The target is a DUF4258 domain-containing protein from a Planctomycetaceae bacterium, possibly a single domain of it. The modelled site spans a helical region and neighbouring strands, mixing aromatic and charged side chains.

Target sequence: MSIPHIGMKADEVLKMAGRSAEDATEDPTWIGRDEHGWIVVWHYADCVVILHRRMGCYRVREVHEVAR

The binder is a nanobody (VHH), starting from: QVQLVETGGGLVQPGGSLKLSCAASGSISSFNPMGWYRQAPGKQRELVATMPRNRPFDSEDSVKGRFTISRDNAKNTVYLQMNSLKPEDTAVYYCNAERFSRSVDDYWGQGTQVTVSS

Predicted complex (target, then binder):
Amino acid sequence: MSIPHIGMKADEVLKMAGRSAEDATEDPTWIGRDEHGWIVVWHYADCVVILHRRMGCYRVREVHEVAR
Amino acid sequence: QVQLVETGGGLVQPGGSLKLSCAASGSISSFNPMGWYRQAPGKQRELVATMPRNRPFDSEDSVKGRFTISRDNAKNTVYLQMNSLKPEDTAVYYCNAERFSRSVDDYWGQGTQVTVSS
């Protein structure tokens, strides 16, 4: 199963195998805000994707693999 | 297609209050987050307050303690209670809703004018 990359657009992530909304293990989580916008977490069984949101535009900022 | 309609804008004196409403054409439970933005003349649209489903609402520092976002699921409506209004709050206020699905769906209302005149 492919891991999302830093800089990918949210729509690109959602098109990857196993990365649709139905594949998420829980609802997106807001974790904070920086000078460019909001920081949102997408949860998958094998990874956590951290995206920078600004006025509805999301890009992958971090990806953390989950061992289990 | 989801429609968002803002109401409740108007003219108010400094120190006054307004309550904005954002009525959705469908259930608001499918949206995460919902929020309010504003745009003053000659400025970029800025976030005012947001209400993520599983978190307490959050707001910009300039409006903290003065503005409160809430919702009424039975009416499919999100509110922005605006207190202690200042001339710098003058702007068009927009409702925004997102839905995580096959894409990040992003919906905006047409806006409602708030004018705070000294």

Numbering is sequential along each chain and follows no antibody scheme. All structures here are predictions, and outcomes are computed from their interfaces rather than measured. Each candidate makes one substitution in the reference, the best design so far. The first reference is the starting nanobody, which cannot be placed on the target with confidence.

## Pro52Ala in CDR2

Pro52Ala scores far above the starting design and becomes the reference. A credible pose emerges, with Ala52 resting against target Trp30. Proline restricts the backbone and lacks an amide hydrogen, so alanine may let the loop settle against the indole ring, though there are no reliable earlier contacts to compare.

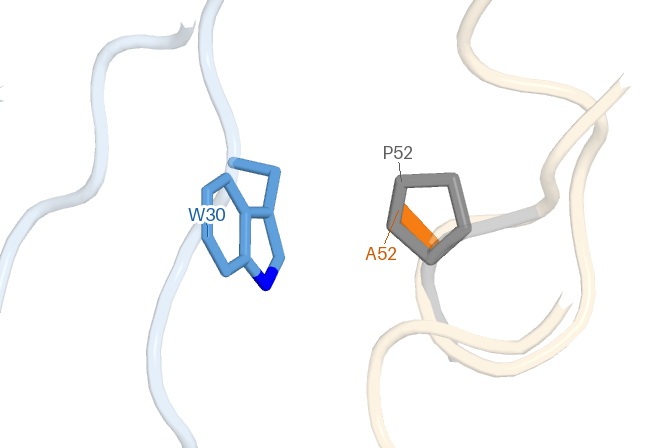
Pro52Ala beside target Trp30, with the old side chain gray, the new one orange and the target blue. Only one of the repeated predictions is pictured each time, with dashes for its possible hydrogen bonds; some don't hold up in repeat predictions, and the text doesn't count them.

## Asp58Asn in CDR2

With Asp58Asn, predicted binding is greatly reduced, so aspartate stays. Asp58 forms a salt bridge with target Arg33 and a hydrogen bond to target Trp38, whereas Asn58 holds no lasting contact. The pose shifts: among other changes, binder Tyr37 gains a hydrogen bond to target Arg53, and binder Asn32 loses those to target Pro28 and Trp30. Asparagine is similar in shape but neutral, suggesting that the charge anchors this region.

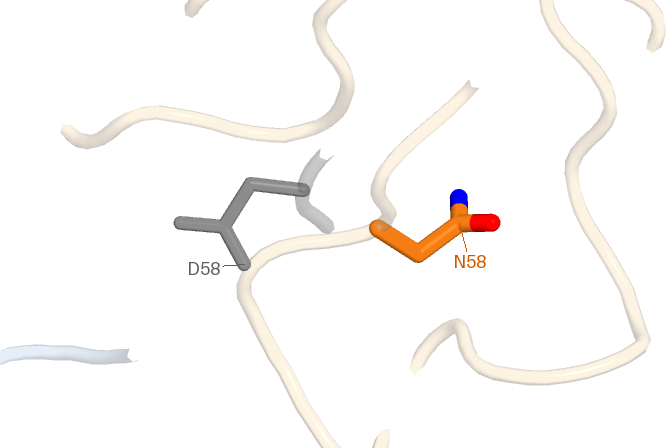
Asp58Asn, with the old binder laid onto the new pose and no target residue near enough to draw.

## Pro33Leu in CDR1

Pro33Leu improves predicted binding and is carried forward. Proline touches only target Trp30, while leucine also reaches Trp38, plausibly covering this aromatic surface better. In CDR3, Phe100 gains contact with target Tyr58, Arg102 meets target Ser20, and the Val104 backbone hydrogen-bonds to target Asp11. The gain comes despite binder Asn32 losing hydrogen bonds to target Asp27, Pro28 and Trp30.

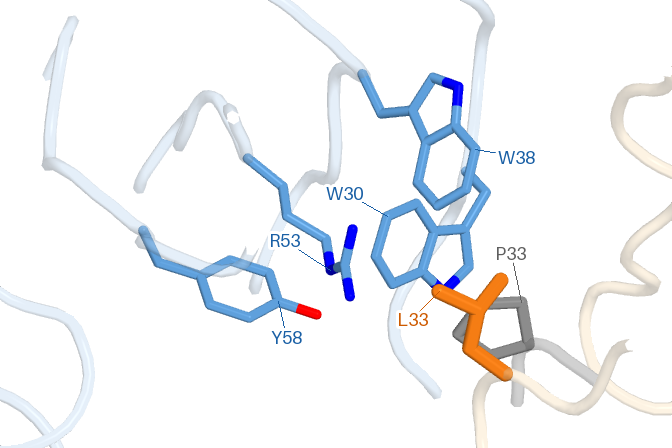
Pro33Leu with target Trp30, Trp38, Arg53 and Tyr58.

## Glu98Gln in CDR3

Glu98Gln scores far below the reference and is dropped. Glu98 makes a salt bridge with target Arg53 and a hydrogen bond to target Tyr58; with glutamine, the binder has no dependable placement. An amide can still hydrogen-bond, so the missing negative charge is the likely cause.

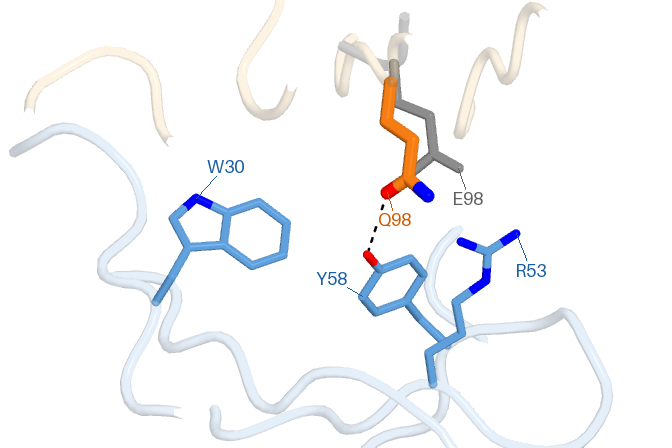
Glu98Gln with target Trp30, Arg53 and Tyr58.

## Asn32Arg in CDR1

Asn32Arg sharply reduces predicted binding and is not kept. Asn32 lies against target Pro28, but the arginine variant yields no trustworthy complex. A long, positive side chain may be hard to accommodate beside this largely nonpolar patch.

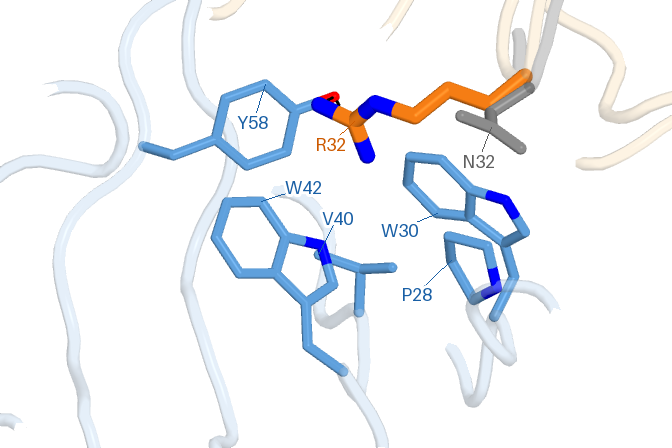
Asn32Arg with target Pro28, Trp30, Val40, Trp42 and Tyr58.

## Phe57Ile in CDR2

The Phe57Ile candidate scores below the reference, which retains phenylalanine. The ring spans target Trp30, Gly32 and Trp38, while isoleucine misses the glycine. Binder Leu33, Leu47 and Thr50 also lose touch with target Trp38, although binder Val104 picks up target Ala10. A flat ring probably fits over the glycine better than a branched chain does.

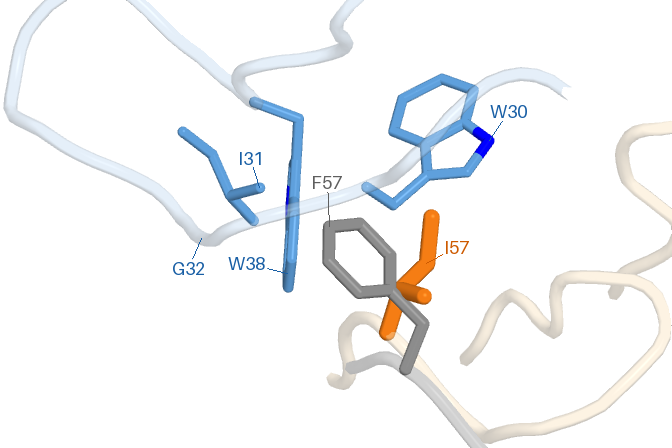
Phe57Ile with target Trp30, Ile31, Gly32 and Trp38.

## Ser101Leu in CDR3

Ser101Leu is set aside after scoring far below the reference. Both residues make the same backbone-to-backbone hydrogen bond with target Ala21, but neighbouring binder Phe100 loses contact with target Leu14. The added bulk may disturb the loop, though this small change hardly explains so large a drop.

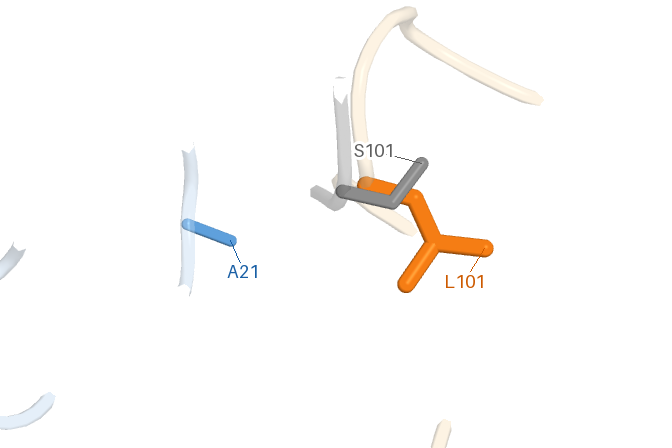
Ser101Leu beside target Ala21.

## Met34Thr in CDR1

Met34Thr scores above the reference and takes its place. Neither residue keeps a steady contact with the target, so the contacts do not explain the gain. This position usually faces the nanobody core, and a smaller residue might alter how CDR1 sits.

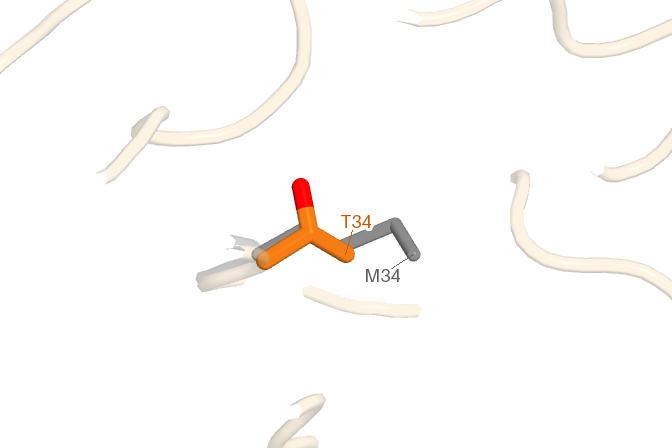
Met34Thr, with no target residue close enough to show.

## Ser103Lys in CDR3

For Ser103Lys, predicted binding is much reduced, and serine remains. Either side chain only grazes target Asp11 and Leu14, and lysine forms no salt bridge with the aspartate. Binder Val104 loses its packing against target Asp11, and binder Arg55 its hydrogen bond to the target Trp30 backbone. Crowding, or repulsion from nearby target Lys15, could contribute.

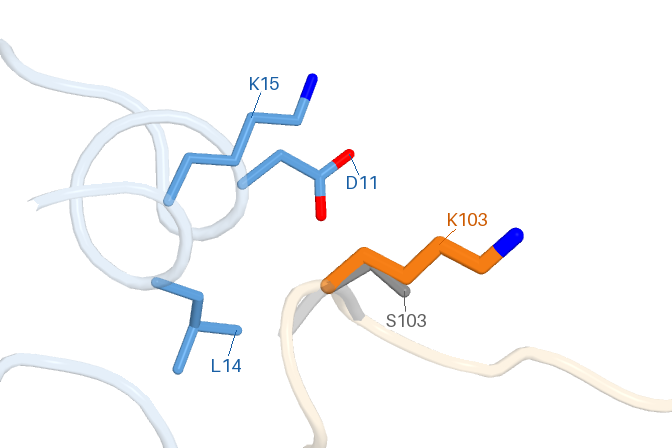
Ser103Lys with target Asp11, Leu14 and Lys15.

## Arg53Ser in CDR2

Arg53Ser leaves predicted binding essentially unchanged, and the reference stands. Binder Arg53 forms a salt bridge with target Asp27, while serine makes no persistent contact. That ion pair seems to add little, perhaps because water competes for both charges.

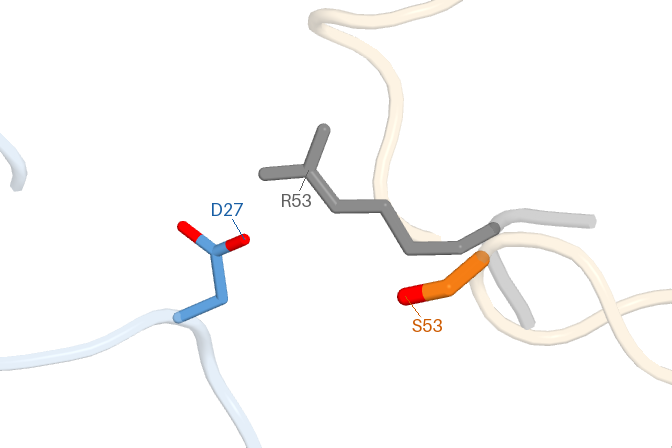
Binder Arg53Ser beside target Asp27.

## Asp105Glu in CDR3

Asp105Glu scores about level with the reference and is not adopted. Neither acid engages the target consistently, so lengthening the side chain while keeping its charge presumably changes little at the interface.

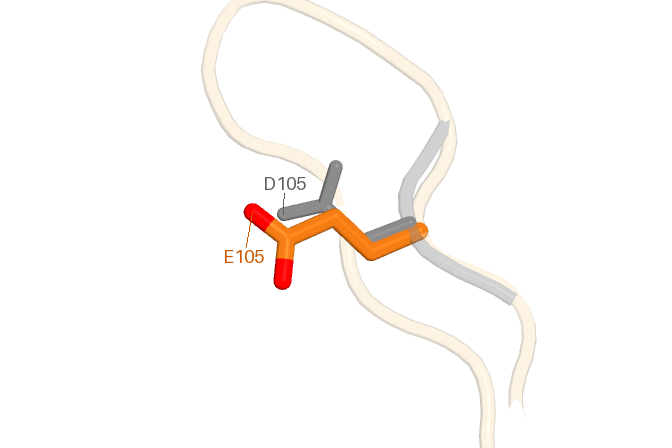
Asp105Glu, with no target residue within drawing range.

## Asn32Val in CDR1

With Asn32Val, predicted binding is about the same, so asparagine stays. Valine preserves the contact with target Pro28, although binder Leu33 no longer meets target Arg53. Taken with the arginine result, this suggests that position 32 suits a compact, neutral residue and does not require an amide.

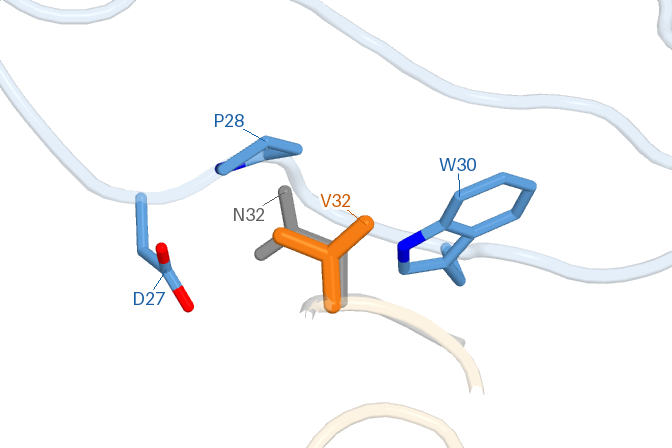
Asn32Val with target Asp27, Pro28 and Trp30.

## Arg102Leu in CDR3

Arg102Leu scores far below the reference and is discarded. Arg102 only brushes target Asp11, Leu14, Lys15 and Ser20, yet with leucine the binder's position becomes uncertain. Such light contacts do not account for the loss; longer-range attraction to target Asp11 or an effect on loop shape are possibilities.

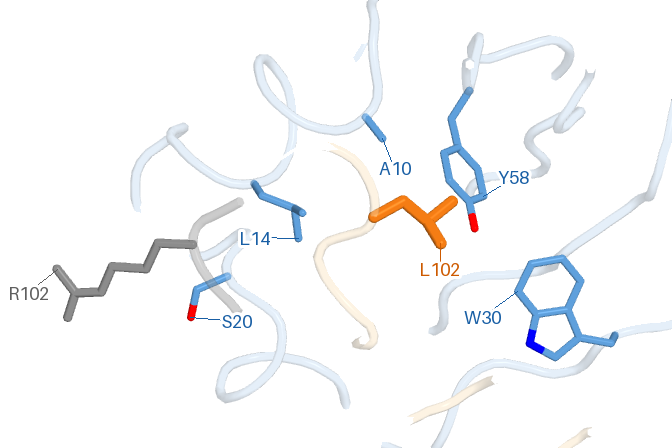
Arg102Leu laid onto the earlier design's pose, with target Ala10, Leu14, Ser20, Trp30 and Tyr58.

## Arg53Lys in CDR2

Arg53Lys makes no appreciable difference to predicted binding, and arginine is retained. Lysine maintains the salt bridge with target Asp27, while binder Asn32 loses contact with target Pro28. Since serine fares similarly without any bridge, the tolerance probably does not depend on the conserved charge.

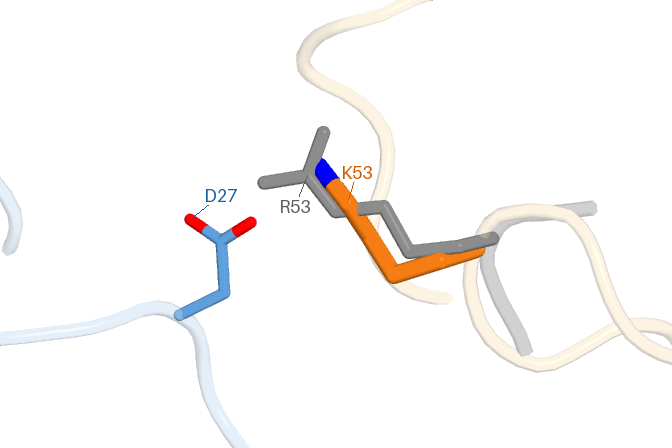
Binder Arg53Lys beside target Asp27.

## Thr50Asp in CDR2

Thr50Asp reduces predicted binding and is left behind. Thr50 sits against target Trp38; aspartate keeps that contact, adds a hydrogen bond to it and forms a salt bridge with target Arg33. The surrounding packing changes, however. Binder Asn32 trades target Pro28 for Trp30 and binder Ala52 gains target Trp38, while binder Leu47 and Phe57 lose target Trp38 and Trp30 respectively. This rearrangement, or the cost of burying a charge, may outweigh the new bonds.

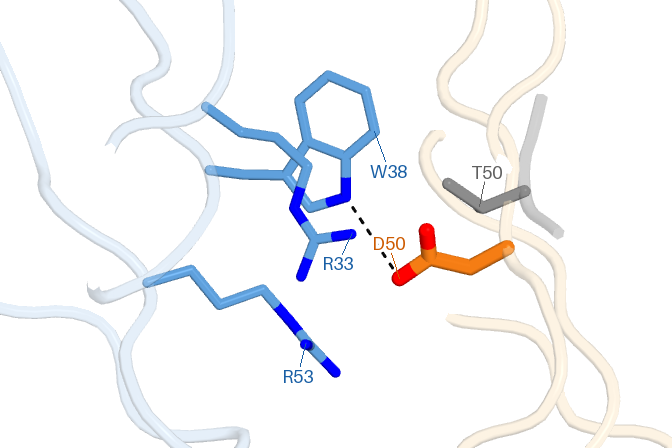
Thr50Asp with target Arg33, Trp38 and Arg53.

## Thr50Asn in CDR2

Thr50Asn scores on a par with the reference, which keeps threonine. Asparagine also leans on target Trp38, and only the contact between binder Leu33 and target Arg53 is lost. Its similarity in size to aspartate points to charge as the likelier problem with Thr50Asp.

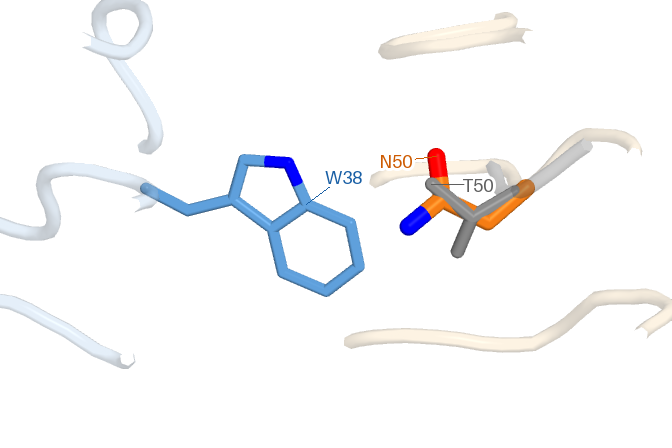
Thr50Asn beside target Trp38.

## The resulting design

The best design combines Pro52Ala, Pro33Leu and Met34Thr. It scores far above the start and has a confidently predicted interface.

Final sequence: QVQLVETGGGLVQPGGSLKLSCAASGSISSFNLTGWYRQAPGKQRELVATMARNRPFDSEDSVKGRFTISRDNAKNTVYLQMNSLKPEDTAVYYCNAERFSRSVDDYWGQGTQVTVSS

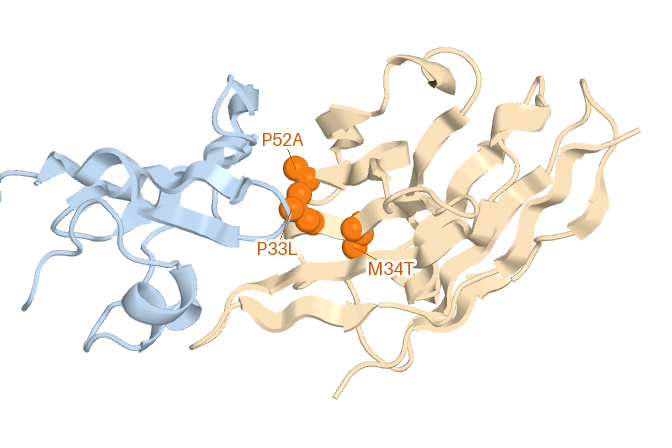
The whole final complex, with the target pale blue, the binder pale orange and the side chains from Pro33Leu, Met34Thr and Pro52Ala as orange spheres.

## What the target wants

The predictions favor close packing over target Trp30 and Trp38 by binder Leu33, Ala52 and aromatic Phe57, supported by framework Leu47 and a neutral residue at 50. Binder Phe100 joins in across target Leu14, Pro28, Trp30, Trp42 and Tyr58, though neither it nor Leu47 is varied. Threonine is preferred to methionine at binder position 34, apparently indirectly.

They also favor acids at binder positions 58 and 98, paired with target Arg33 and Arg53 respectively. By the helices, where the CDR3 backbone hydrogen-bonds to target Ala21 and Asp11, the preferred binder residues are the small Ser101 and Ser103 and the charged Arg102.

Binder positions 53 and 105 tolerate the substitutions tried, and 32 accepts valine. For predicted binding, the changes to avoid in the binder are proline at 33 or 52, neutral amides at 58 or 98, aspartate at 50, isoleucine at 57, long positive side chains at 32 or 103, and leucine at 101 or 102.